# A Three-Helix Minibinder on a Cytochrome b5 Domain

The target was a cytochrome b5 heme-binding domain-containing protein from Oppiidae, a family of mites. Domains of this kind typically hold a heme and pass electrons.

Target sequence: MSNNKSAKSYTIDEVAKHKTKDSLWIIISGEVFDVTKFVAKHPGGCDPIMNFAGKDATNAFVGTHSDNADKLKTQYKIGVIKKP

The binder was a minibinder of 69 residues.

Starting design: MHPLLREMMALISEFYKDKSLENIERIKRRFRELEKEVKAEGDEEVEDIFSLSVMFAMMSMNQQKLKLQ

Co-folded model of the target and the binder:
Amino acid sequence: MSNNKSAKSYTIDEVAKHKTKDSLWIIISGEVFDVTKFVAKHPGGCDPIMNFAGKDATNAFVGTHSDNADKLKTQYKIGVIKKP
Amino acid sequence: MHPLLREMMALISEFYKDKSLENIERIKRRFRELEKEVKAEGDEEVEDIFSLSVMFAMMSMNQQKLKLQ
């Protein structure tokens, strides 16, 4: 019996395929975020986001002292990274 | 585009033109000043755009600072 009600899981290779403005995912601390809609609303401000497209951005994120993590998690989280 | 967001984008552009530590710190100081103006504006959409855009810019600047070590 499958009891899989939690967030969907993804492999690193799967996330890496989402690296364009049409589908843009990032990994932070083992969590996967689909920020495509954010980029679509604000195309002029997306250059920093493209640096992390399809990649693990955890190290860069840790240094930001981020009160913004709550918004990212509530609005854009789609799942977690699957262990190999 | 809202004038505060336009200034934010100009600062992000300035980072890509000059990645020195001095310029990064200047931009971070200006982001903090802009944040006060954005909060005073009281527009939730403007605040959401600003906060996430600045977060990603700060991530890029932190990455650049690590490369300079």
């Amino acid at each position: 019996m499958s009891n899989n009600k939690s967030a969907k899981s993804y492999t690193i290779d799967e996330v890496a395929k989402h690296k364009t403005k049409d589908s843009l995912w990032i990994i932070i601390s083992g969590e996967v975020f689909d920020v495509t809609k954010f980029v679509a609303k604000h195309p002029g401000g997306c250059d920093p986001i493209m640096n992390f497209a399809g990649k693990d951005a955890t190290n860069a994120f840790v240094g930001t002292h981020s009160d913004n993590a709550d918004k990212l998690k509530t609005q854009y989280k789609i799942g977690v990274i699957k262990k190999p | 585009m809202h004038p505060l967001l336009r200034e934010m984008m100009a600062l992000i552009s300035e980072f890509y033109k000059d990645k020195s530590l001095e310029n990064i710190e200047r931009i971070k100081r200006r982001f903090r000043e802009l944040e006060k103006e954005v909060k005073a504006e009281g527009d939730e959409e403007v605040e959401d755009i600003f906060s996430l855009s600045v977060m990603f810019a700060m991530m890029s600047m932190n990455q650049q600072k690590l490369k300079l070590q």

Structures and binding effects alike were computed by a model, not measured in a laboratory.

In the starting pose, two binder helices met the target. Helix 1 laid M9 against the target's G44, I12 against P48, and Y16 against D47 and P48. Helix 3 carried most of the interface: L52, M55, F56 and M59 placed nonpolar side chains on the target, while D48 formed a salt bridge with the target's K71. Helix 2 made no direct contact. Each mutant below was built on the incumbent, the best design so far.

## 1. L52K + A57I

In the starting design, L52 on helix 3 rested against the target's F38 and Y76, and A57, further along the helix, only grazed P48. The first mutant gave position 52 a charged chain and position 57 a larger nonpolar one.

L52K + A57I was predicted to render the binder less potent at binding the target than the incumbent, which stayed in place. K52 still touched F38 and Y76 and hydrogen-bonded to Q75 and Y76, while I57 made fuller contact with P48. However, D48 lost its salt bridge with the target's K71. A second positive charge near K71 may have been unwelcome, though the two mutations were not separated.

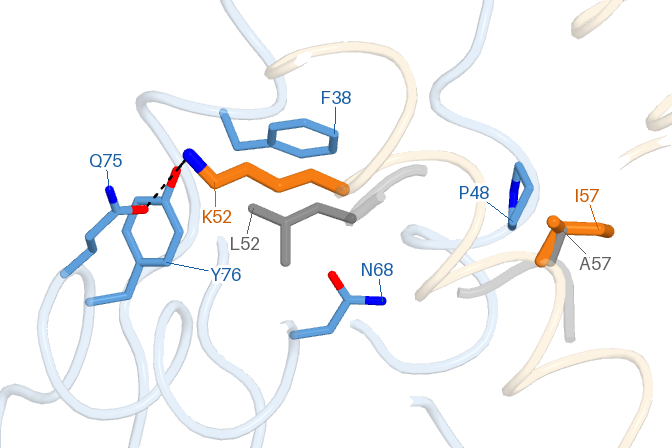
Close-up of L52K and A57I, with the old side chains in gray, the new ones in orange, and the target's F38, P48, N68, Q75 and Y76 in blue. In every panel, a dashed line is a polar contact in that particular model; the text goes by what most predictions agree on, which may be fewer bonds.

## 2. M9L

M9, on helix 1, lay against the target's G44. Leucine kept the site nonpolar but exchanged a long, flexible chain for a shorter, branched one.

On the matter of M9L, predicted binding was unaffected, and the incumbent was retained. L9 made only light contact with G44 and G45. One nonpolar side chain had replaced another at a glycine-lined spot, which probably offers little for either to hold.

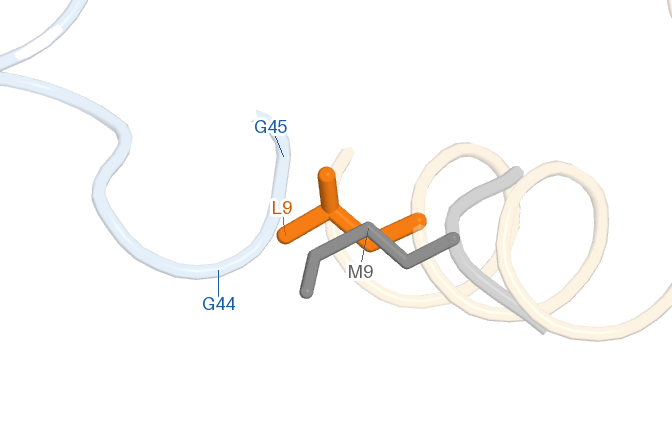
Close-up of M9L beside the target's G44 and G45.

## 3. F56M

F56, on helix 3, set its aromatic ring against the target's I26, P48 and I49. Methionine is also nonpolar, but flexible and without a ring.

F56M yielded a binder predicted to grip the target less firmly than the incumbent, which was kept. M56 turned to V35, F38 and I49, giving up I26 and P48, and nearby M59 lost its contact with T64. As this was a single mutation, the loss can be assigned to position 56. The likely reason is that a flexible chain did not replace the broad, rigid surface of the ring.

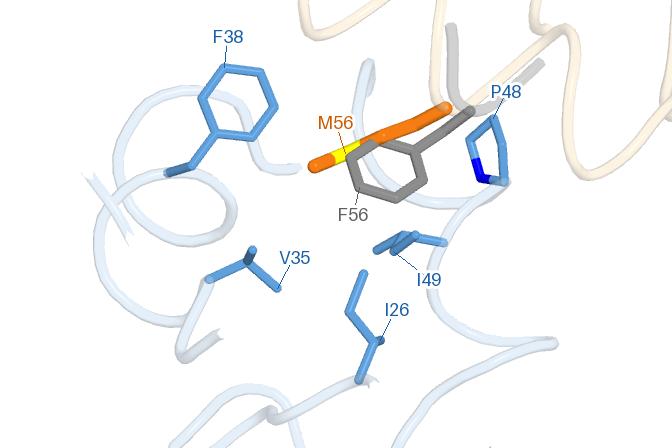
Close-up of F56M with the target's I26, V35, F38, P48 and I49.

## 4. D48N

D48, near the start of helix 3, paired its negative charge with the target's K71. Asparagine has nearly the same shape but no charge.

The predicted affinity class for D48N was unaltered, and the incumbent stood. N48 kept a hydrogen bond to K71 in place of the salt bridge. Elsewhere, M55 gained contact with the target's N68 and M59 lost T64. The remaining polar contact may have been enough to make up for the missing charge.

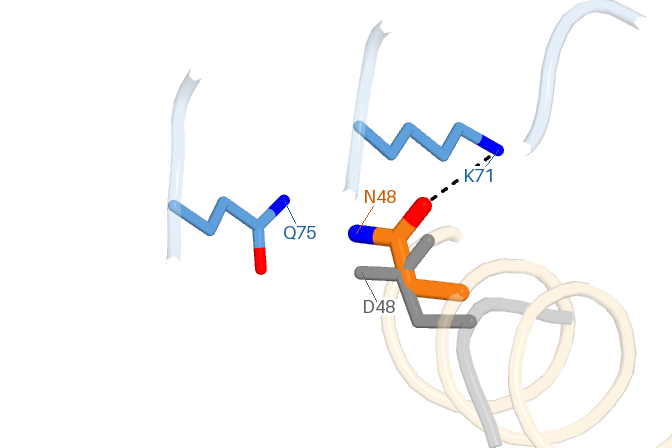
Close-up of D48N with the target's K71 and Q75.

## 5. M55A + F56V + M59Y

This mutant changed three neighbors on helix 3. M55 touched the target's F61; F56 covered I26, P48 and I49; M59 reached F52, A60, F61 and T64. The mutations shortened the first two side chains and made the third a bulky aromatic with a hydroxyl.

M55A + F56V + M59Y was predicted to render the binder far less potent at binding the target than the incumbent, which remained. The model could no longer place the binder with confidence, so there were no new contacts to interpret. Changing three nonpolar anchors at once probably removed too much of the matching surface, but the share of each is unknown.

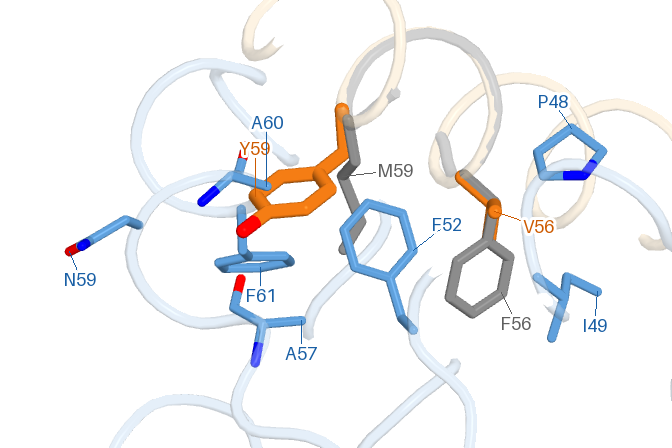
Close-up of F56V and M59Y, with the mutant laid onto the earlier design's pose, near the target's P48, I49, F52, A57, N59, A60 and F61.

## 6. D48L + F56L + M59S

D48 held its salt bridge with the target's K71, while F56 and M59 covered the same nonpolar patches as before. Here the charge became a nonpolar chain, the ring a smaller branched one, and the methionine a short polar serine.

On the matter of D48L + F56L + M59S, predicted binding suffered severely, and the incumbent was unchanged. Again, no pose could be trusted. The mutant gave up a charge pairing and much nonpolar surface together, a plausible cause of the collapse, although no single mutation can be blamed.

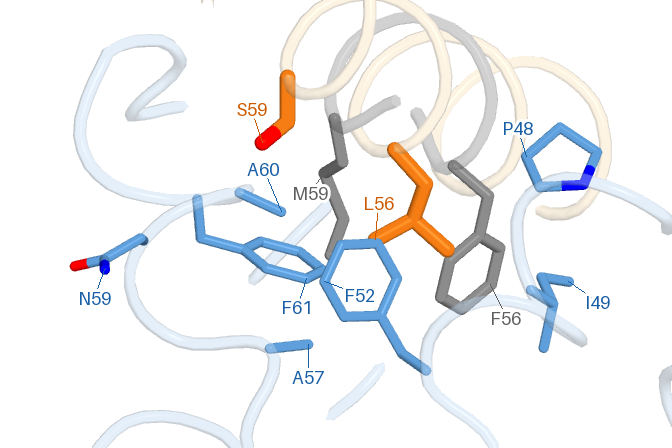
Close-up of F56L and M59S near the target's P48, I49, F52, A57, N59, A60 and F61.

## 7. S53T + F56Y

S53, on helix 3, made slight contact with the target's F38, and F56 covered I26, P48 and I49. Threonine added a methyl group at 53; tyrosine kept the ring at 56 but added a hydroxyl.

S53T + F56Y yielded a binder predicted to grip the target less firmly than the incumbent, which was kept. T53 lightly touched F38 and G45. Y56 met F38 and I49 but no longer I26 or P48. The added hydroxyl may have suited this nonpolar pocket poorly, though S53T was not tested apart from it.

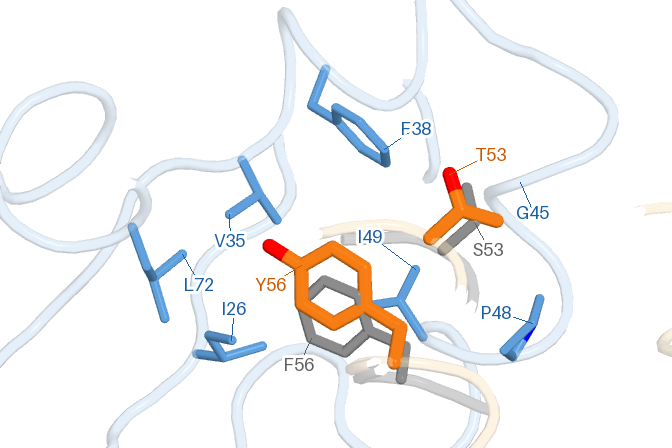
Close-up of F56Y and S53T with the target's I26, V35, F38, G45, P48, I49 and L72.

## 8. L52W

L52 sat against the target's F38 and Y76. Tryptophan offered a much larger aromatic surface at the same point on helix 3.

The predicted affinity class for L52W was compromised, and the incumbent held. W52 touched more of the target, adding N68 and L72 to F38 and Y76, and S51 formed a hydrogen bond to N68. The salt bridge between D48 and the target's K71 was lost. The larger side chain may have bought its own contacts at its neighbor's expense.

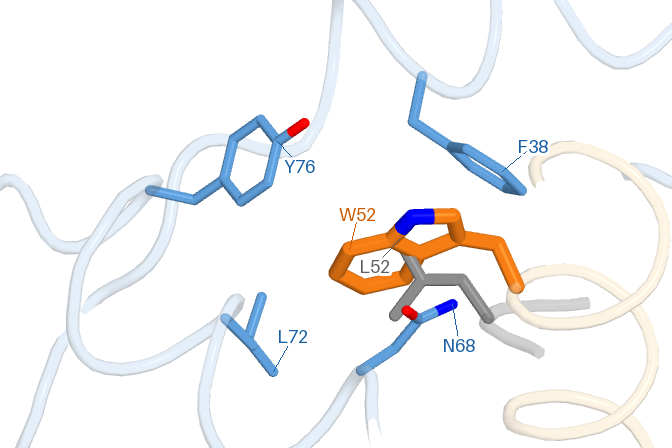
Close-up of L52W with the target's F38, N68, L72 and Y76.

## 9. S53H

S53 still did little beyond brushing the target's F38. Histidine put a larger, flat, aromatic side chain there, one that can also take part in polar contacts.

S53H was predicted to render the binder more potent at binding the target than the incumbent, and it became the new incumbent. H53 met F38, H42 and G45, and A57 gained contact with P48, although the backbone of S51 lost its hydrogen bond to N68. The ring probably filled space the small serine had left unused.

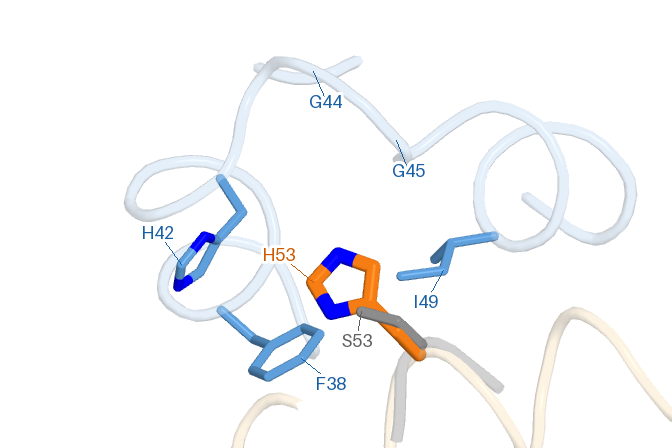
Close-up of S53H with the target's F38, H42, G44, G45 and I49.

## 10. Y16F + D48N

Y16, on helix 1, touched the target's D47 and P48, and D48 paired with K71. This mutant removed the tyrosine's hydroxyl and the aspartate's charge.

On the matter of Y16F + D48N, predicted binding suffered, and the S53H design stayed as the incumbent. F16 kept both its contacts, and N48 kept a hydrogen bond to K71. Elsewhere, L52 lost Y76, A57 lost P48 and Q63 lost its hydrogen bond to N51. D48N alone had been neutral in the earlier background, so the missing hydroxyl is a suspect, but the contacts at position 16 do not show why.

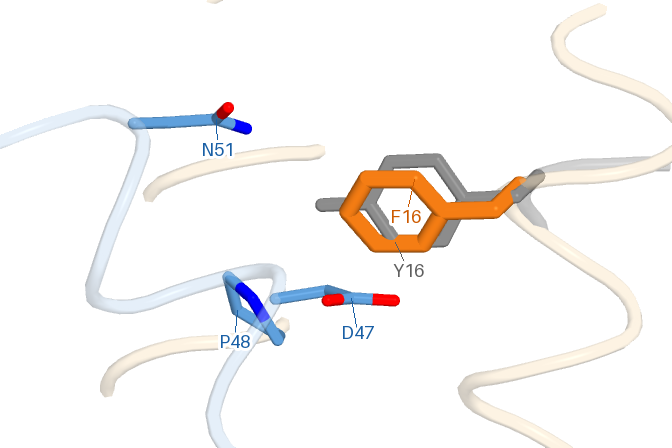
Close-up of Y16F with the target's D47, P48 and N51.

## 11. A57R + S60L

A57 and S60, one helical turn apart, both rested on the target's P48. Arginine brought length and positive charge to 57; leucine brought nonpolar bulk to 60.

A57R + S60L yielded a binder predicted to grip the target less firmly than the incumbent, which was retained. R57 hydrogen-bonded to the backbone of G45 and still touched P48, while L60 reached P48 and N51. Yet on helix 1, I12 lost P48 and Y16 lost both D47 and P48. The added bulk probably crowded helix 1 away from the shared proline.

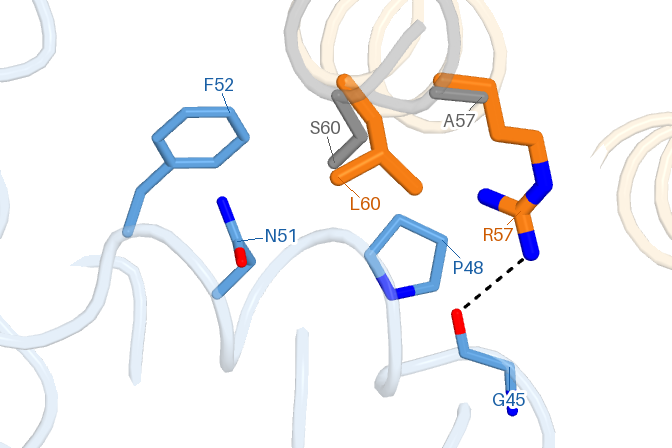
Close-up of S60L and A57R with the target's G45, P48, N51 and F52.

## 12. L52I + H53N + Q63D

L52 touched the target's F38, L72 and Y76; H53 touched F38, H42 and G45; Q63 hydrogen-bonded to N51 and lay on F52. The mutations altered the first chain's branching, removed the second's ring, and shortened and charged the third.

The predicted affinity class for L52I + H53N + Q63D was badly compromised, and the incumbent stayed. I52 met F38 and K71, N53 kept only F38, and D63 made slight contact with F52 and A60. Smaller side chains covering less of the target offer a likely reason, with the shares unresolved.

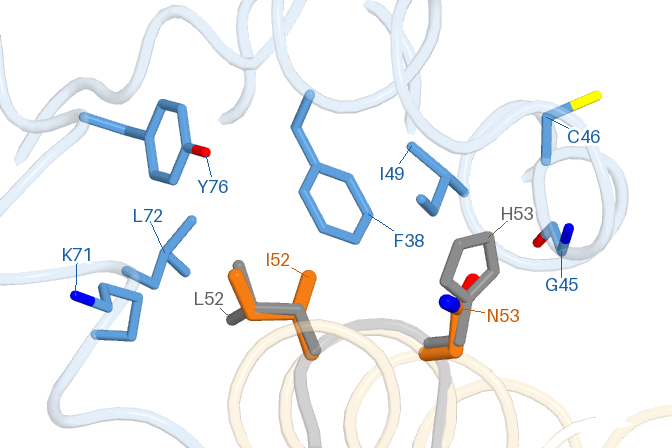
Close-up of H53N and L52I with the target's F38, G45, C46, I49, K71, L72 and Y76.

## 13. M58R + S60A

M58 lay against the target's T64, and S60 against P48. Arginine exchanged a nonpolar chain for a long charged one; alanine removed a hydroxyl.

M58R + S60A was predicted to render the binder more potent at binding the target than the incumbent, and it took over that role. R58 still touched T64 and A60 still touched P48, so the contacts barely explain the gain. Losing a polar group beside a proline may have helped, but the two mutations were never separated.

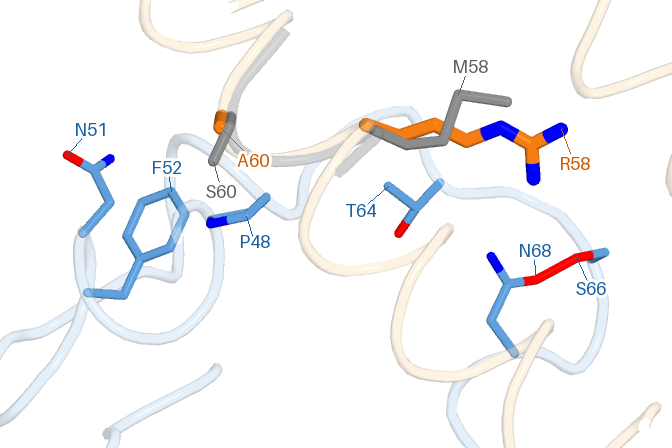
Close-up of S60A and M58R with the target's P48, N51, F52, T64, S66 and N68.

## 14. L52K + Q63Y

L52 now touched the target's F38, K71, L72 and Y76, and Q63 combined a hydrogen bond to N51 with contact on F52. Lysine returned to 52, this time with an aromatic at 63.

On the matter of L52K + Q63Y, predicted binding suffered, and the incumbent was kept. K52 again hydrogen-bonded to Q75 and Y76 but lost K71 and L72; Y63 kept only F52. F56 also gave up P48. Placing a positive charge near the target's K71 is a plausible fault, though Q63Y may have contributed.

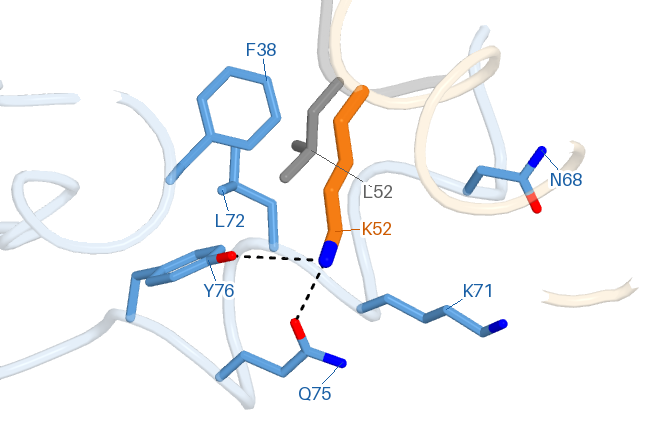
Close-up of L52K with the target's F38, N68, K71, L72, Q75 and Y76.

## 15. H2S + K28M + Q63E

H2, in the leading loop, and K28, on helix 2, did not touch the target. Q63 hydrogen-bonded to N51 and lay on F52. Glutamate kept that side chain's length but added a negative charge.

H2S + K28M + Q63E yielded a binder predicted to grip the target more firmly than the incumbent, and it became the new one. E63 stayed on F52 without the bond to N51, and N62 lost its hydrogen bond to the backbone of A60. Fewer contacts do not explain a gain, and its source among the three mutations is unknown.

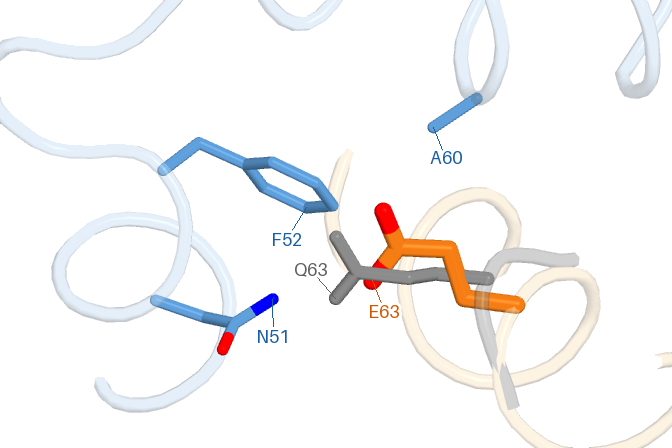
Close-up of Q63E with the target's N51, F52 and A60.

## 16. L52Y + A57F + N62Y

L52 touched the target's F38, L72 and Y76, A57 touched P48, and N62 lightly met G63 and T64. All three became large aromatics.

The predicted affinity class for L52Y + A57F + N62Y was badly compromised, and the incumbent stood. Y52 kept its contacts and hydrogen-bonded to the backbone of L72, F57 kept P48, and Y62 reached N59, A60, G63 and T64. But M9 lost G44, I12 lost G45 and D48 lost K71. Three bulky rings probably disturbed the fit around them.

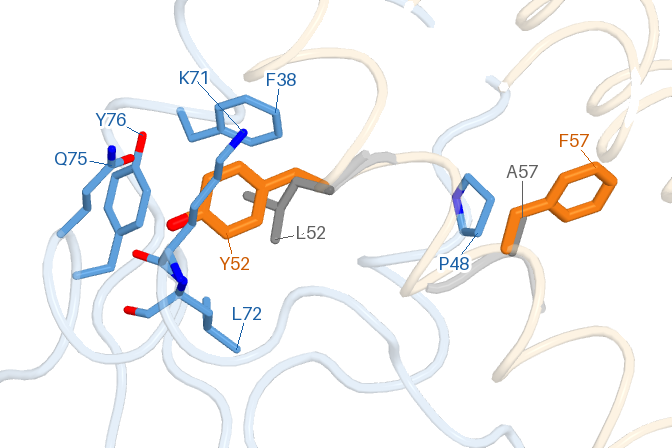
Close-up of L52Y and A57F with the target's F38, P48, K71, L72, Q75 and Y76.

## The final design

The overall best was the H2S + K28M + Q63E mutant, which also carried S53H, M58R and S60A. It was predicted to bind far better than the starting design, in a confidently modelled pose.

Final design: MSPLLREMMALISEFYKDKSLENIERIMRRFRELEKEVKAEGDEEVEDIFSLHVMFARMAMNEQKLKLQ

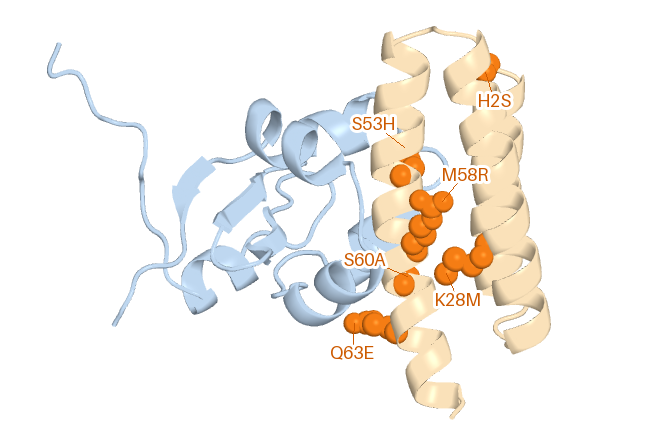
The whole final complex, with the target in pale blue, the binder in pale orange, and the side chains that differ from the start as orange spheres.

## What this target wants from a binder

The predictions favor a nonpolar helix 3 with a few well-placed polar groups. Position 56 wants phenylalanine against the target's I26, P48 and I49: methionine alone weakened predicted binding, and valine, leucine and tyrosine appeared only in losing combinations. Position 52 wants leucine beside F38, L72 and Y76. Tryptophan failed there alone; lysine, isoleucine and tyrosine failed in company. M55 and M59 are best left alone, though their replacements were tested only in groups.

Position 53 rewards histidine near F38 and G45, the clearest single gain. Position 48 wants a polar partner for K71, and aspartate or asparagine served equally when tested alone. Near P48, small residues look safest at 57 and 60, since larger ones came only with losses, while Y16 is worth keeping on helix 1. Position 9 tolerates methionine or leucine. Glutamate at 63 and arginine at 58 came with gains but remain unproven individually.

Above all, the predictions warn against judging a mutation by its own new contacts: several larger side chains gained them while their neighbors lost hold.